Scientist: What surface does the binder cover on this SRPBCC family protein from Gemmatimonas sp.? We start from a 70-residue minibinder and these sequences.

Target: MPWVTAATATTSASADAVWACYRDPATWAAWDDDVQGASIDGPFATGVTGSLRPAAGPPLRFLMERCDPGHGFDTLTLVPHRRLPLVRIRFRHELTPLAGGGCEIMHRVEMAGPLAALFARLMGPGFQRGLPHTVRRLAEYAAARTAPDHAR

Starting binder: MRVETQPWRFPGGIIIIFVIEEDADISTVYLVNVNTGRALRLVVRRLPDGSPRIIHAEPARDYREVLRRR

Folding the sequences together gives this model.
């Protein structure tokens, strides 16, 4: 059974405005305290690989498992590497437009594989604390960037 | 010796994961908690479908010696 944790936040920013943040890895360090940097090895699209420099831990390779522009994307990281996936860590991101404007942001982390229970014990509390903070910061970051009358 | 992976940092400390490829489908994997000095040695078989199976696990007492020889 996979380990899962998720968090949501709402924002006045449109789904397209939040998507602009997702598809630009240069912004990730500005709204995610757990990221120092990121790059992608091509277009922001399904099947493209990339690298993430977390605030703590080694550089991580990821595969863009799903990219649905304007709606969400998922990445997959294999630990310790793709030929020996003892842990499969999936980071899921979804945007749902709200009827009155803005959108809901959902982030989810899933861990599976023969060492998933161990990694959930080690990393789980950090994800559980970090995801709610990250979605709130992204909600604020995206709203501040799209405010037409109030620049930040 | 084969391949070393980078250290993994967690809120509770730092874990080094390094892999020694013994055969095409057998690897030895060390999980080392550098904060406590505790370590595990795993023997992992890669099944024909590519999925890993842990076939043996035990405490490791000599991980520093193995790490230095790389």
């Amino acid at each position: 059974m996979p380990w899962v944790t998720a968090a949501t936040a709402t924002t006045s920013a449109s789904a397209d405005a939040v998507w602009a943040c997702y598809r630009d890895p240069a912004t990730w360090a500005a709204w995610d305290d757990d990221v120092q940097g990121a790059s992608i090895d091509g277009p922001f699209a399904t099947g493209v690989t990339g690298s993430l420099r977390p605030a703590a831990g080694p550089p991580l390779r990821f595969l863009m498992e799903r990219c649905d522009p304007g709606h969400g994307f998922d990445t997959l990281t294999l630990v310790p590497h793709r030929r020996l996936p003892l842990v499969r860590i999936r980071f899921r991101h979804e945007l749902t437009p709200l009827a009155g404007g803005g959108c809901e942001i959902m982030h989810r982390v899933e861990m599976a594989g023969p060492l998933a229970a161990l990694f959930a014990r080690l990393m789980g509390p950090g994800f559980q604390r970090g995801l709610p903070h990250t979605v709130r910061r992204l909600a604020e970051y995206a709203a501040a960037r799209t405010a037409p009358d109030h620049a930040r | 010796m084969r391949v070393e992976t980078q250290p993994w940092r967690f809120p509770g400390g730092i874990i080094i994961i390094f892999v020694i490829e013994e055969d095409a489908d057998i690897s030895t994997v060390y999980l080392v908690n550098v904060n406590t000095g505790r370590a595990l040695r795993l023997v992992v078989r890669r099944l024909p479908d590519g999925s890993p199976r842990i076939i043996h696990a035990e405490p490791a007492r000599d991980y520093r010696e193995v790490l230095r020889r790389r």

Colleague: It covers a largely nonpolar patch. The target contributes Pro58, Leu60 and Val79, a stretch from Pro80 to Leu86 that includes the charged Arg83, and Pro114 and Leu115 leading into a helix bearing Phe119, Leu122 and Met123. The binder lays its strands across them. Every structure and every gain, loss or tie described here is computed, not measured.

Scientist: Take W8I/R46E/I54L. Binder Trp8 rests against target Pro58, Leu60 and Val79, Arg46 grazes target Arg83, and Ile54 meets target Pro114 and Leu115.

Colleague: This mutant underperforms the starting design in silico. Ile8 only brushes target Pro58, Leu54 only brushes Pro114, Glu46 finds no lasting partner, and the binder moves. Isoleucine probably cannot span what the broad indole ring covers, though all three substitutions may contribute.

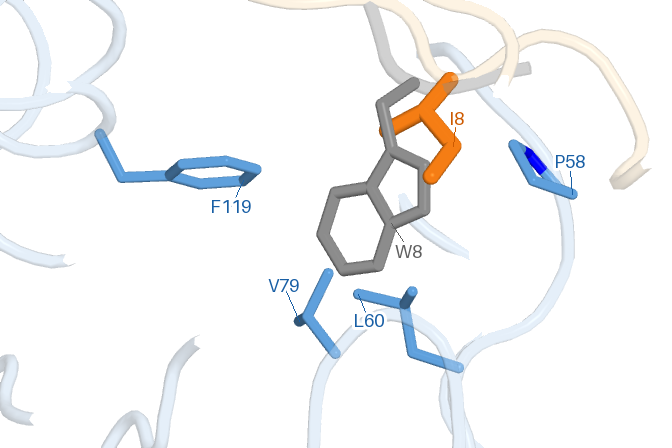
W8I near target Pro58, Leu60, Val79 and Phe119, with the old side chain gray, the new one orange and target residues blue. Here and below, any dashes link polar atoms that lie close in one sampled model; the text goes by what most predictions agree on, which may be fewer bonds.

Scientist: What about F10N/E21D/I54N? Phe10, on strand 1, lies against target Leu122 and Met123, Glu21 forms a salt bridge with target Arg83, and Ile54 sits on strand 5 by target Pro114 and Leu115.

Colleague: Predicted binding is weaker. Asn10 hydrogen-bonds to the backbone of target Leu122, but Asp21 and Asn54 disengage and the binder repositions. One hydrogen bond seems poor payment for two nonpolar side chains and a salt bridge.

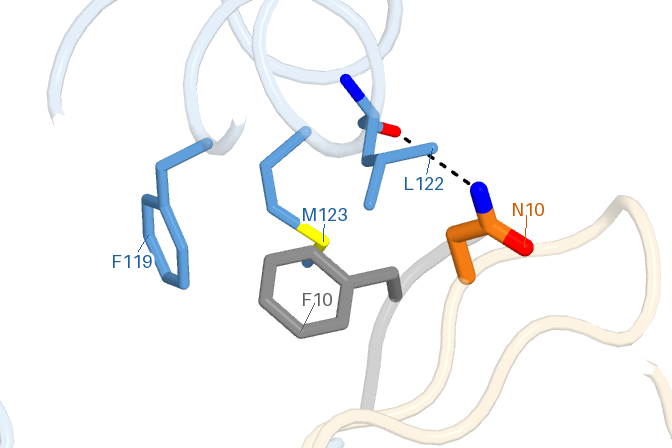
F10N beside target Phe119, Leu122 and Met123.

Scientist: In P7S/L42S/P52I, the old Pro7 skims target Gly57 and Pro58, Leu42 touches target Leu115, and Pro52 nestles against target Pro85, Leu86 and Pro114.

Colleague: That scores below the start. Ser7 stays peripheral, Ser42 hardly reaches target Leu115, and Ile52 trades target Leu86 for Leu84. Binder Leu31 also leaves Leu115, and the Glu21 salt bridge breaks. Thinner coverage of that leucine may be part of the cost.

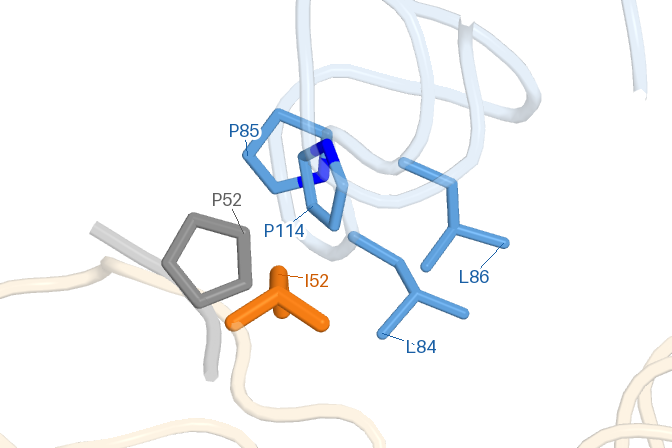
P52I among target Leu84, Pro85, Leu86 and Pro114.

Scientist: And W8F/S27D/V29R? Besides Trp8 on its patch around target Leu60, this changes strand 3, where Ser27 grazes target Leu84 and Val29 contacts target Leu86.

Colleague: It is expected to reduce affinity sharply. No reliable placement emerges, so there are no new contacts to read. Putting charges beside two target leucines is a plausible cause, but the smaller ring at position 8 could also matter.

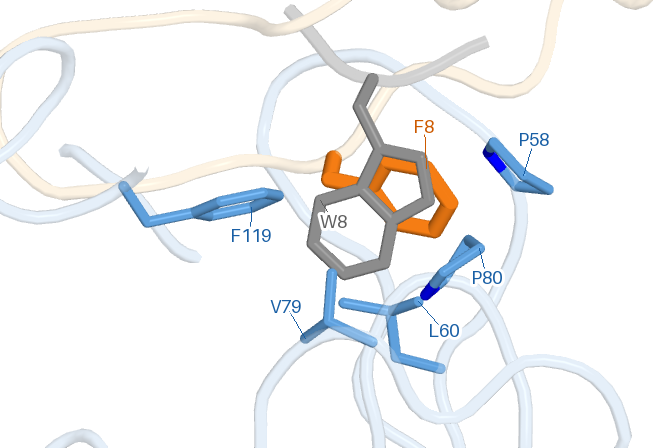
W8F with target Pro58, Leu60, Val79, Pro80 and Phe119.

Scientist: How does M1E/Q6F/I17V fare? Met1 has no regular partner, Gln6 lies on target Pro58, and Ile17, on strand 2, meets target Pro80 and Phe119.

Colleague: It outperforms the start in silico and becomes the parent, the design that further substitutions build on and are compared with. Phe6 settles against target Pro80 and His81, while Glu1 and Val17 stay clear. The binder resettles, giving up the Glu21 salt bridge and bringing Phe18 onto target Pro80, Leu86 and Leu115. That newly engaged ring may explain the gain, but no single substitution can take the credit.

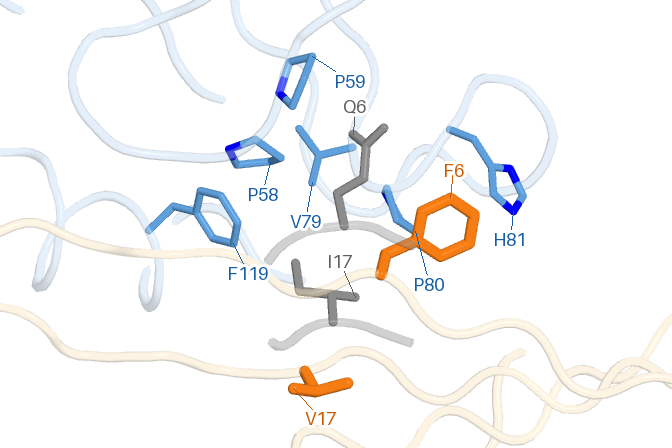
Q6F and I17V near target Pro58, Val79, Pro80, His81 and Phe119.

Scientist: From that parent, consider P11Y/L31G/R46H. Pro11 touches target Met123, Leu31 touches target Leu115, and Arg46 hydrogen-bonds to the backbone of target Arg83.

Colleague: The mutant scores far below the parent, and its position on the target is uncertain. Glycine removes a nonpolar side chain and tends to destabilize strands, while losing proline could alter the chain's local shape. Either might be responsible, as might the change at 46.

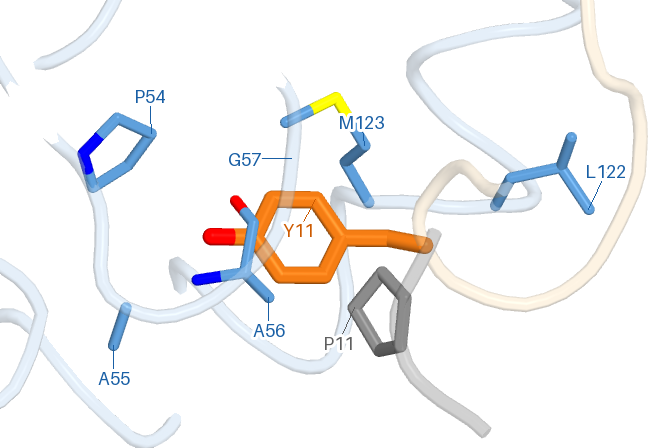
P11Y, laid onto the earlier design's pose, near target Ala56, Gly57, Leu122 and Met123.

Scientist: What happens with P7V/A24S/S27H? Pro7 just reaches target Pro58, Ala24 sits in a loop without a stable contact, and Ser27 now rests on target Leu84.

Colleague: This is predicted to boost binding, and it is carried forward as the new parent. The substituted positions keep much the same contacts. Elsewhere, binder Ile14 gains target Leu122 and Ile16 gains Leu118 and Phe119, while Val29 leaves target Leu86, and Leu31 and Leu42 leave Leu115. Valine suits a strand better than proline does and might help the sheet meet the target helix, but that is an inference.

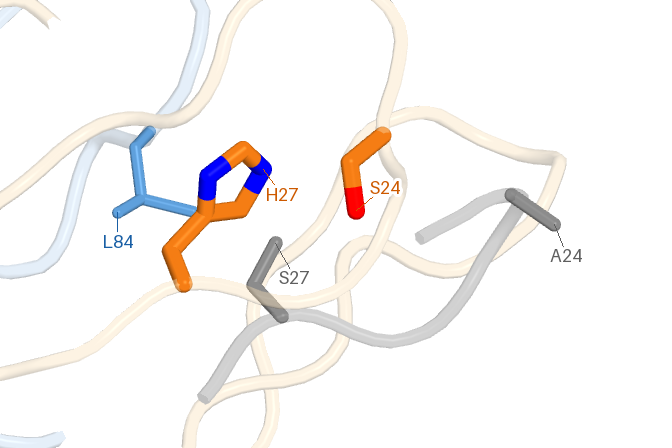
S27H and A24S, shown with target Leu84.

Scientist: Then E4Y/F6W/I16Y. Glu4 forms a salt bridge with target Arg83, Phe6 covers target Pro80 and His81, and Ile16 contacts target Leu118 and Phe119.

Colleague: Predicted binding is much weaker. Tyr4 hydrogen-bonds to target His81, Trp6 reaches Pro58, Val79 and Pro80, and Tyr16 exchanges Phe119 for Leu122. However, the salt bridge is gone, and binder Phe18 loses target Val79, Pro80 and Leu86. The larger rings may crowd it out of its seat.

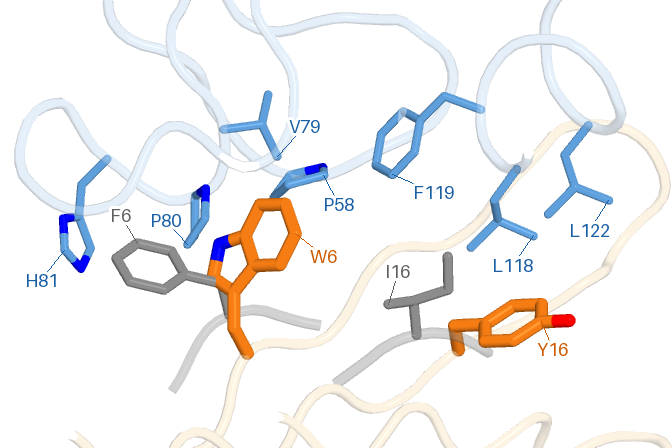
F6W and I16Y with target Pro58, Val79, Pro80, Leu118, Phe119 and Leu122.

Scientist: How about F6I/F10N/I14L? Phe6 is on target Pro80 and His81, Phe10 now spans target Phe119, Leu122 and Met123, and Ile14 adjoins that same Leu122.

Colleague: It underperforms badly in silico. Ile6 and Leu14 keep their positions' partners, but Asn10 merely skims target Ala56 and Met123, and binder Trp8, Ile16 and Phe18 each lose some contact. The likeliest reading is that a small polar amide cannot replace a ring on this nonpolar helix face.

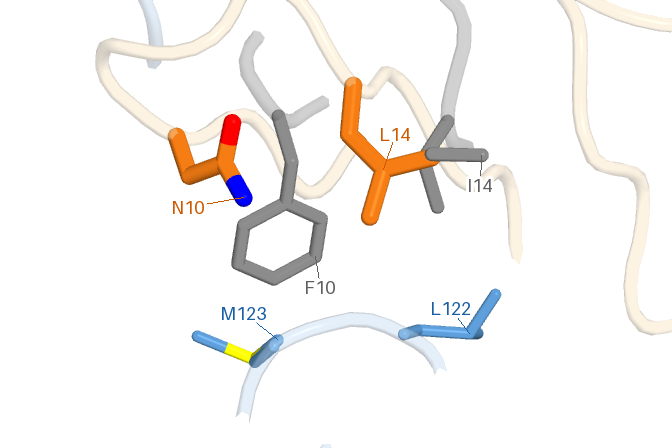
F10N and I14L by target Leu122 and Met123, with the old binder laid onto the new pose.

Scientist: Suppose we take T5V/F6Q/V7I, all on strand 1. Thr5 has no settled contact, Phe6 has target Pro80 and His81, and Val7 grazes target Pro58.

Colleague: Predicted binding is essentially unchanged, so the parent stays. Val5 and Ile7 behave like their predecessors, and binder Ile20 slips off target Leu84. Gln6 lies against target Pro58 and Pro80 and hydrogen-bonds to the Pro80 backbone, which may compensate for the ring. Phenylalanine therefore looks optional here, despite arriving in an improved mutant.

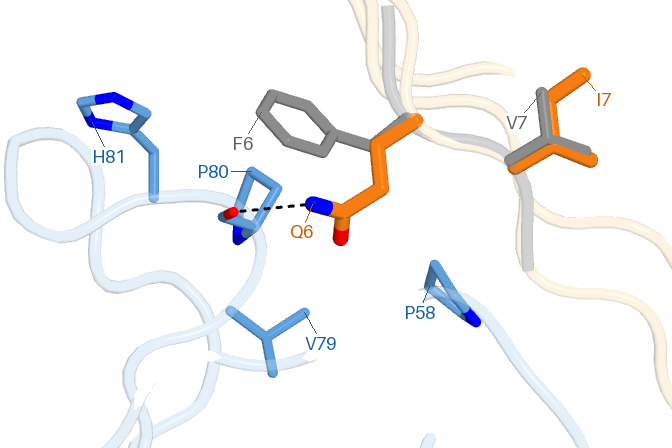
F6Q beside target Pro58, Val79, Pro80 and His81.

Scientist: And F10Y/F18L/R46H? Phe10 lies on the target helix, Phe18 bridges target Val79, Pro80, Leu86 and Phe119, and Arg46 bonds to the backbone of target Arg83.

Colleague: These are expected to reduce affinity greatly. His46 preserves the hydrogen bond, but Tyr10 retains only target Leu122 and Leu18 holds nothing consistently. The binder shifts, pulling Ile14 and Ile16 from their helix partners. Leucine may be too small to link the two sides of the patch, although the added hydroxyl at 10 is also suspect.

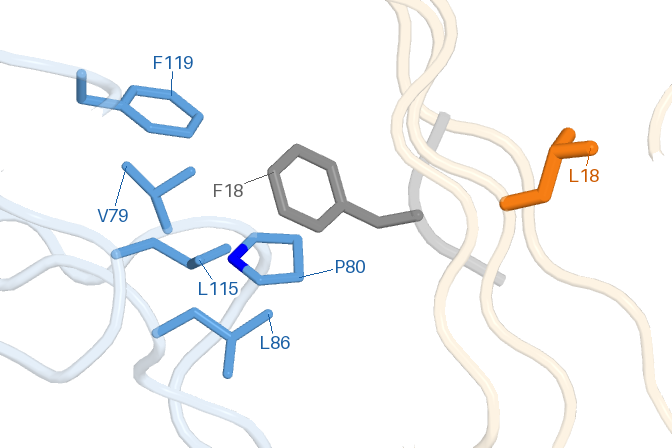
F18L among target Val79, Pro80, Leu86, Leu115 and Phe119.

Scientist: What of W8L/F10W/I54L? In this parent Trp8 reaches target Pro58, Leu60, Val79, Phe119 and Met123. Phe10 shares the last two, and Ile54 touches target Pro114 and Leu115.

Colleague: The mutant scores well below the parent, with no dependable binding arrangement to inspect. All three replacements are hydrophobic, which suggests that size and shape matter too. Moving the indole from position 8 to 10 does not rescue this combination.

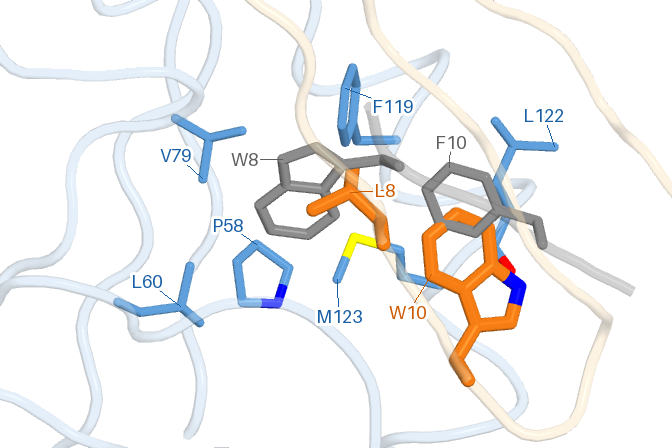
W8L and F10W near target Pro58, Leu60, Val79, Phe119, Leu122 and Met123.

Scientist: Now V7Y/W8K/F18L. Val7 is at the fringe of target Pro58, while Trp8 and Phe18 both contact target Val79 and Phe119, among others.

Colleague: That is predicted to diminish binding heavily. Tyr7 makes fuller contact with target Pro58, but Lys8 keeps only Met123 and Leu18 again disengages. The binder slides, restoring Val29, Leu31 and Leu42 to their former partners. Those contacts apparently cannot make up for losing two central rings and bringing a charge to a nonpolar site.

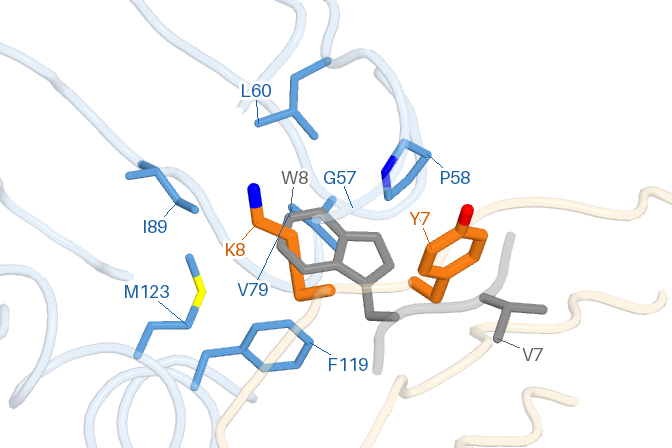
W8K and V7Y with target Pro58, Leu60, Val79, Phe119 and Met123.

Scientist: Consider W8V/I16M/H27M. Trp8 stretches from target Pro58 to Met123, Ile16 sits against target Leu118 and Phe119, and His27 leans on target Leu84.

Colleague: In silico it underperforms by a wide margin. Met27 keeps target Leu84, but Val8 scarcely reaches Leu60 and Val79, and Met16 moves to Leu122. Binder Glu22 gains a salt bridge with target Arg83, though binder Arg2 also brings a like charge close. Valine probably leaves much of the tryptophan's site unfilled.

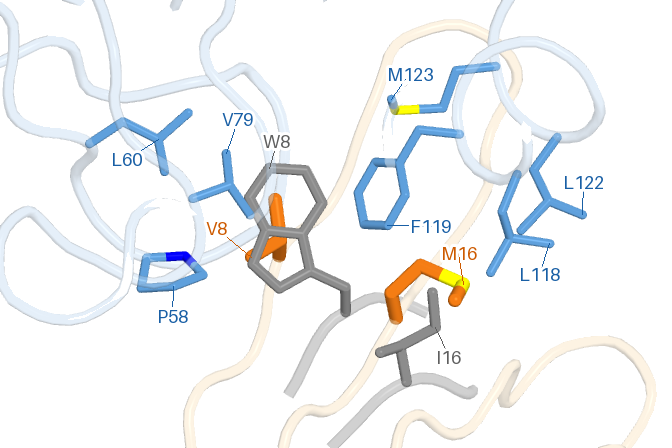
W8V and I16M by target Leu60, Val79, Leu118, Phe119 and Leu122.

Scientist: What does F6E/I14T/H27V do? The old residues meet target Pro80 and His81, target Leu122, and target Leu84, respectively.

Colleague: Predicted binding is far weaker. Glu6 keeps both partners, whereas Thr14 and Val27 only graze theirs. Binder Ile16 loses target Leu118 and Phe119, and Trp8 loses Met123. A smaller, more polar residue at 14 may loosen the hold on the helix, though a charge at 6 could cost something too.

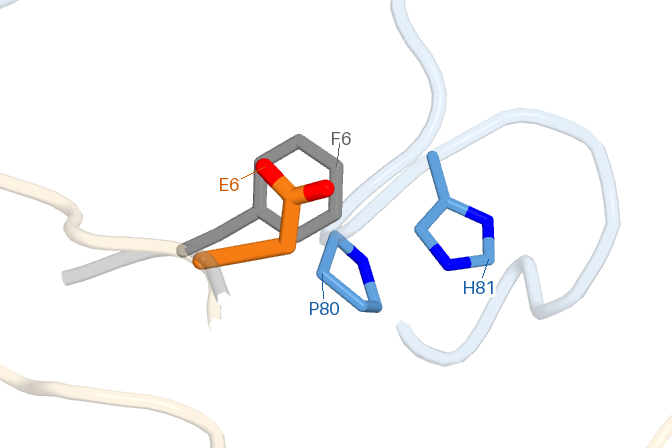
F6E against target Pro80 and His81.

Scientist: Take W8Y/V44F/G50M. Trp8 occupies the site between target Leu60 and the helix, Val44 on strand 4 touches target Leu86, and Gly50 skims target Arg83 and Pro85.

Colleague: It scores below the parent. Tyr8 retains target Pro58, Val79 and Phe119 but misses Leu60 and Met123. Phe44 adds target Leu115 as binder Ile54 loses it, Met50 stays marginal, and binder Arg46 nears the like charge of target Arg83. Tyrosine seems only a partial stand-in for tryptophan, and the extra bulk elsewhere brings no evident benefit.

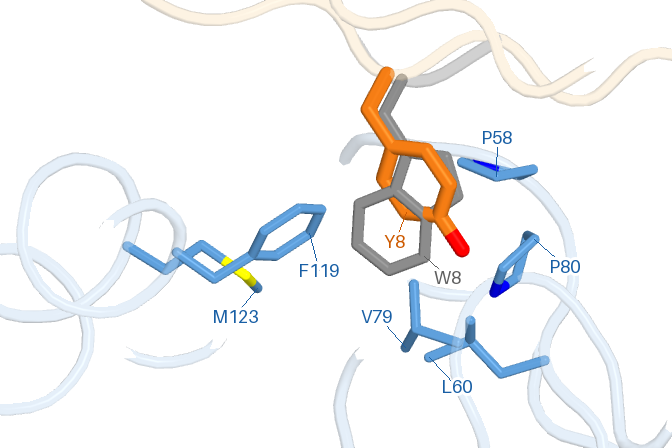
W8Y with target Pro58, Leu60, Val79, Phe119 and Met123.

Scientist: And V7T/P52R/I54Q? Val7 brushes target Pro58. On strand 5, Pro52 fits against target Leu84, Pro85, Leu86 and Pro114, and Ile54 against Pro114 and Leu115.

Colleague: The combination is expected to reduce affinity substantially. Thr7 still brushes target Pro58, but neither Arg52 nor Gln54 maintains contact. These prolines and leucines offer little to charged or polar side chains, so the strand 5 substitutions are the likely cause.

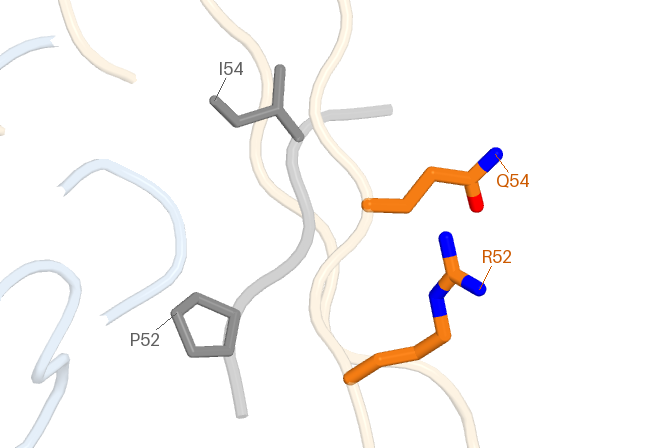
P52R and I54Q, with the old binder laid onto the new pose and no target residue close enough to draw.

Scientist: How does F6I/F10Y/I16R compare? Phe6 rests on target Pro80 and His81, Phe10 on target Phe119, Leu122 and Met123, and Ile16 on target Leu118 and Phe119.

Colleague: It is predicted to diminish binding markedly. Ile6 loses target His81, Tyr10 loses Phe119, and Arg16 has no lasting partner. The binder reorients, taking Ile14 off target Leu122 and Phe18 off Val79 and Pro80. Arginine is probably ill suited to that hydrophobic helix face, but its effect is not isolated.

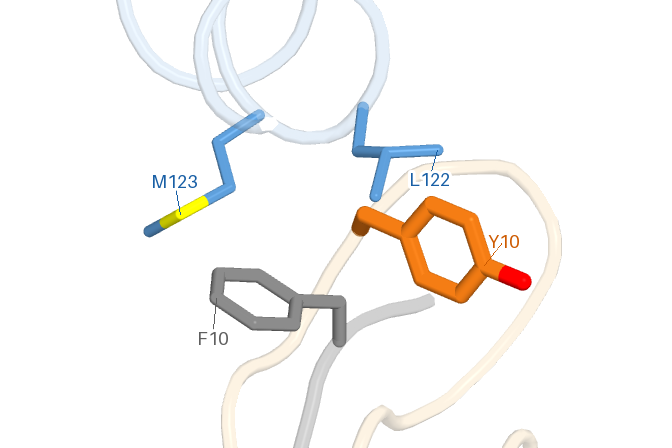
F10Y near target Leu122 and Met123, with the old binder laid onto the new pose.

Scientist: What about F6Q/P59R/R64E? Phe6 contacts target Pro80 and His81, while binder Pro59 on strand 5 and Arg64 in the binder's helix have no regular target contact.

Colleague: It scores about level with the parent, which is retained. Arg59 and Glu64 stay off the target, and binder Ile20 loses target Leu84. Gln6 again meets target Pro58 and Pro80 with the backbone hydrogen bond, supporting the idea that glutamine serves about as well as phenylalanine here.

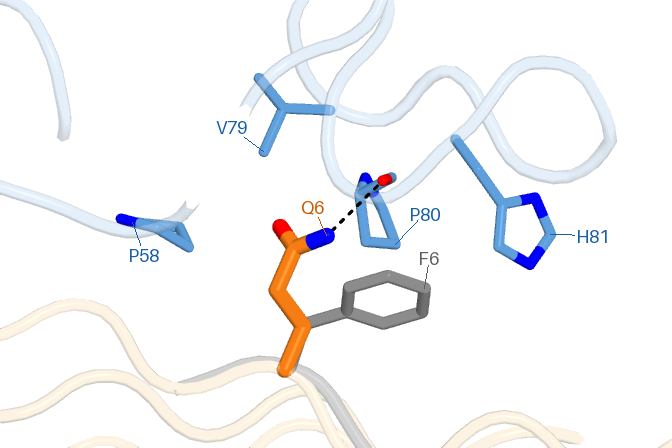
F6Q with target Pro58, Val79, Pro80 and His81.

Scientist: Which design comes out best overall?

Colleague: The one carrying M1E/Q6F/P7V/I17V/A24S/S27H. Its predicted binding is far stronger than the start's, and its interface is modelled with confidence.

Final binder: ERVETFVWRFPGGIIIVFVIEEDSDIHTVYLVNVNTGRALRLVVRRLPDGSPRIIHAEPARDYREVLRRR

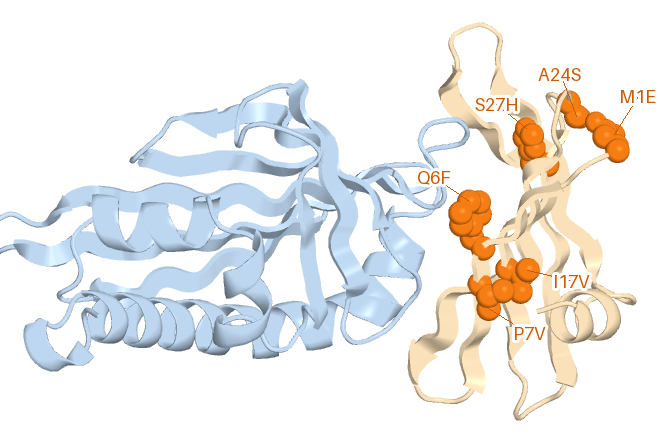
The whole final complex, with the target pale blue, the binder pale orange and side chains that differ from the start as orange spheres.

Scientist: So what does this target want from a binder?

Colleague: The predictions favor a broad nonpolar sheet face, with the caveat that substitutions always came in groups. At its center are three binder rings: Trp8 spanning target Pro58, Leu60, Val79, Phe119 and Met123, Phe10 on the helix, and Phe18 linking target Val79, Pro80 and Leu86 to Phe119. Branched aliphatic residues at binder positions 14, 16 and 31 cover target Leu118, Phe119 and Leu122. Compact nonpolar Val44, Pro52 and Ile54 cover the target's Leu84 to Leu86 stretch, Pro114 and Leu115, with Ile20 and His27 also on Leu84.

Polar contacts are favored at the rim, where binder Glu4 pairs with target Arg83, Arg46 bonds to its backbone, and position 6 accepts phenylalanine or glutamine. The predictions disfavor replacing the three central rings, even with other aromatics, putting charged or polar groups against the target's nonpolar core, and adding bulk that displaces contacts already in place.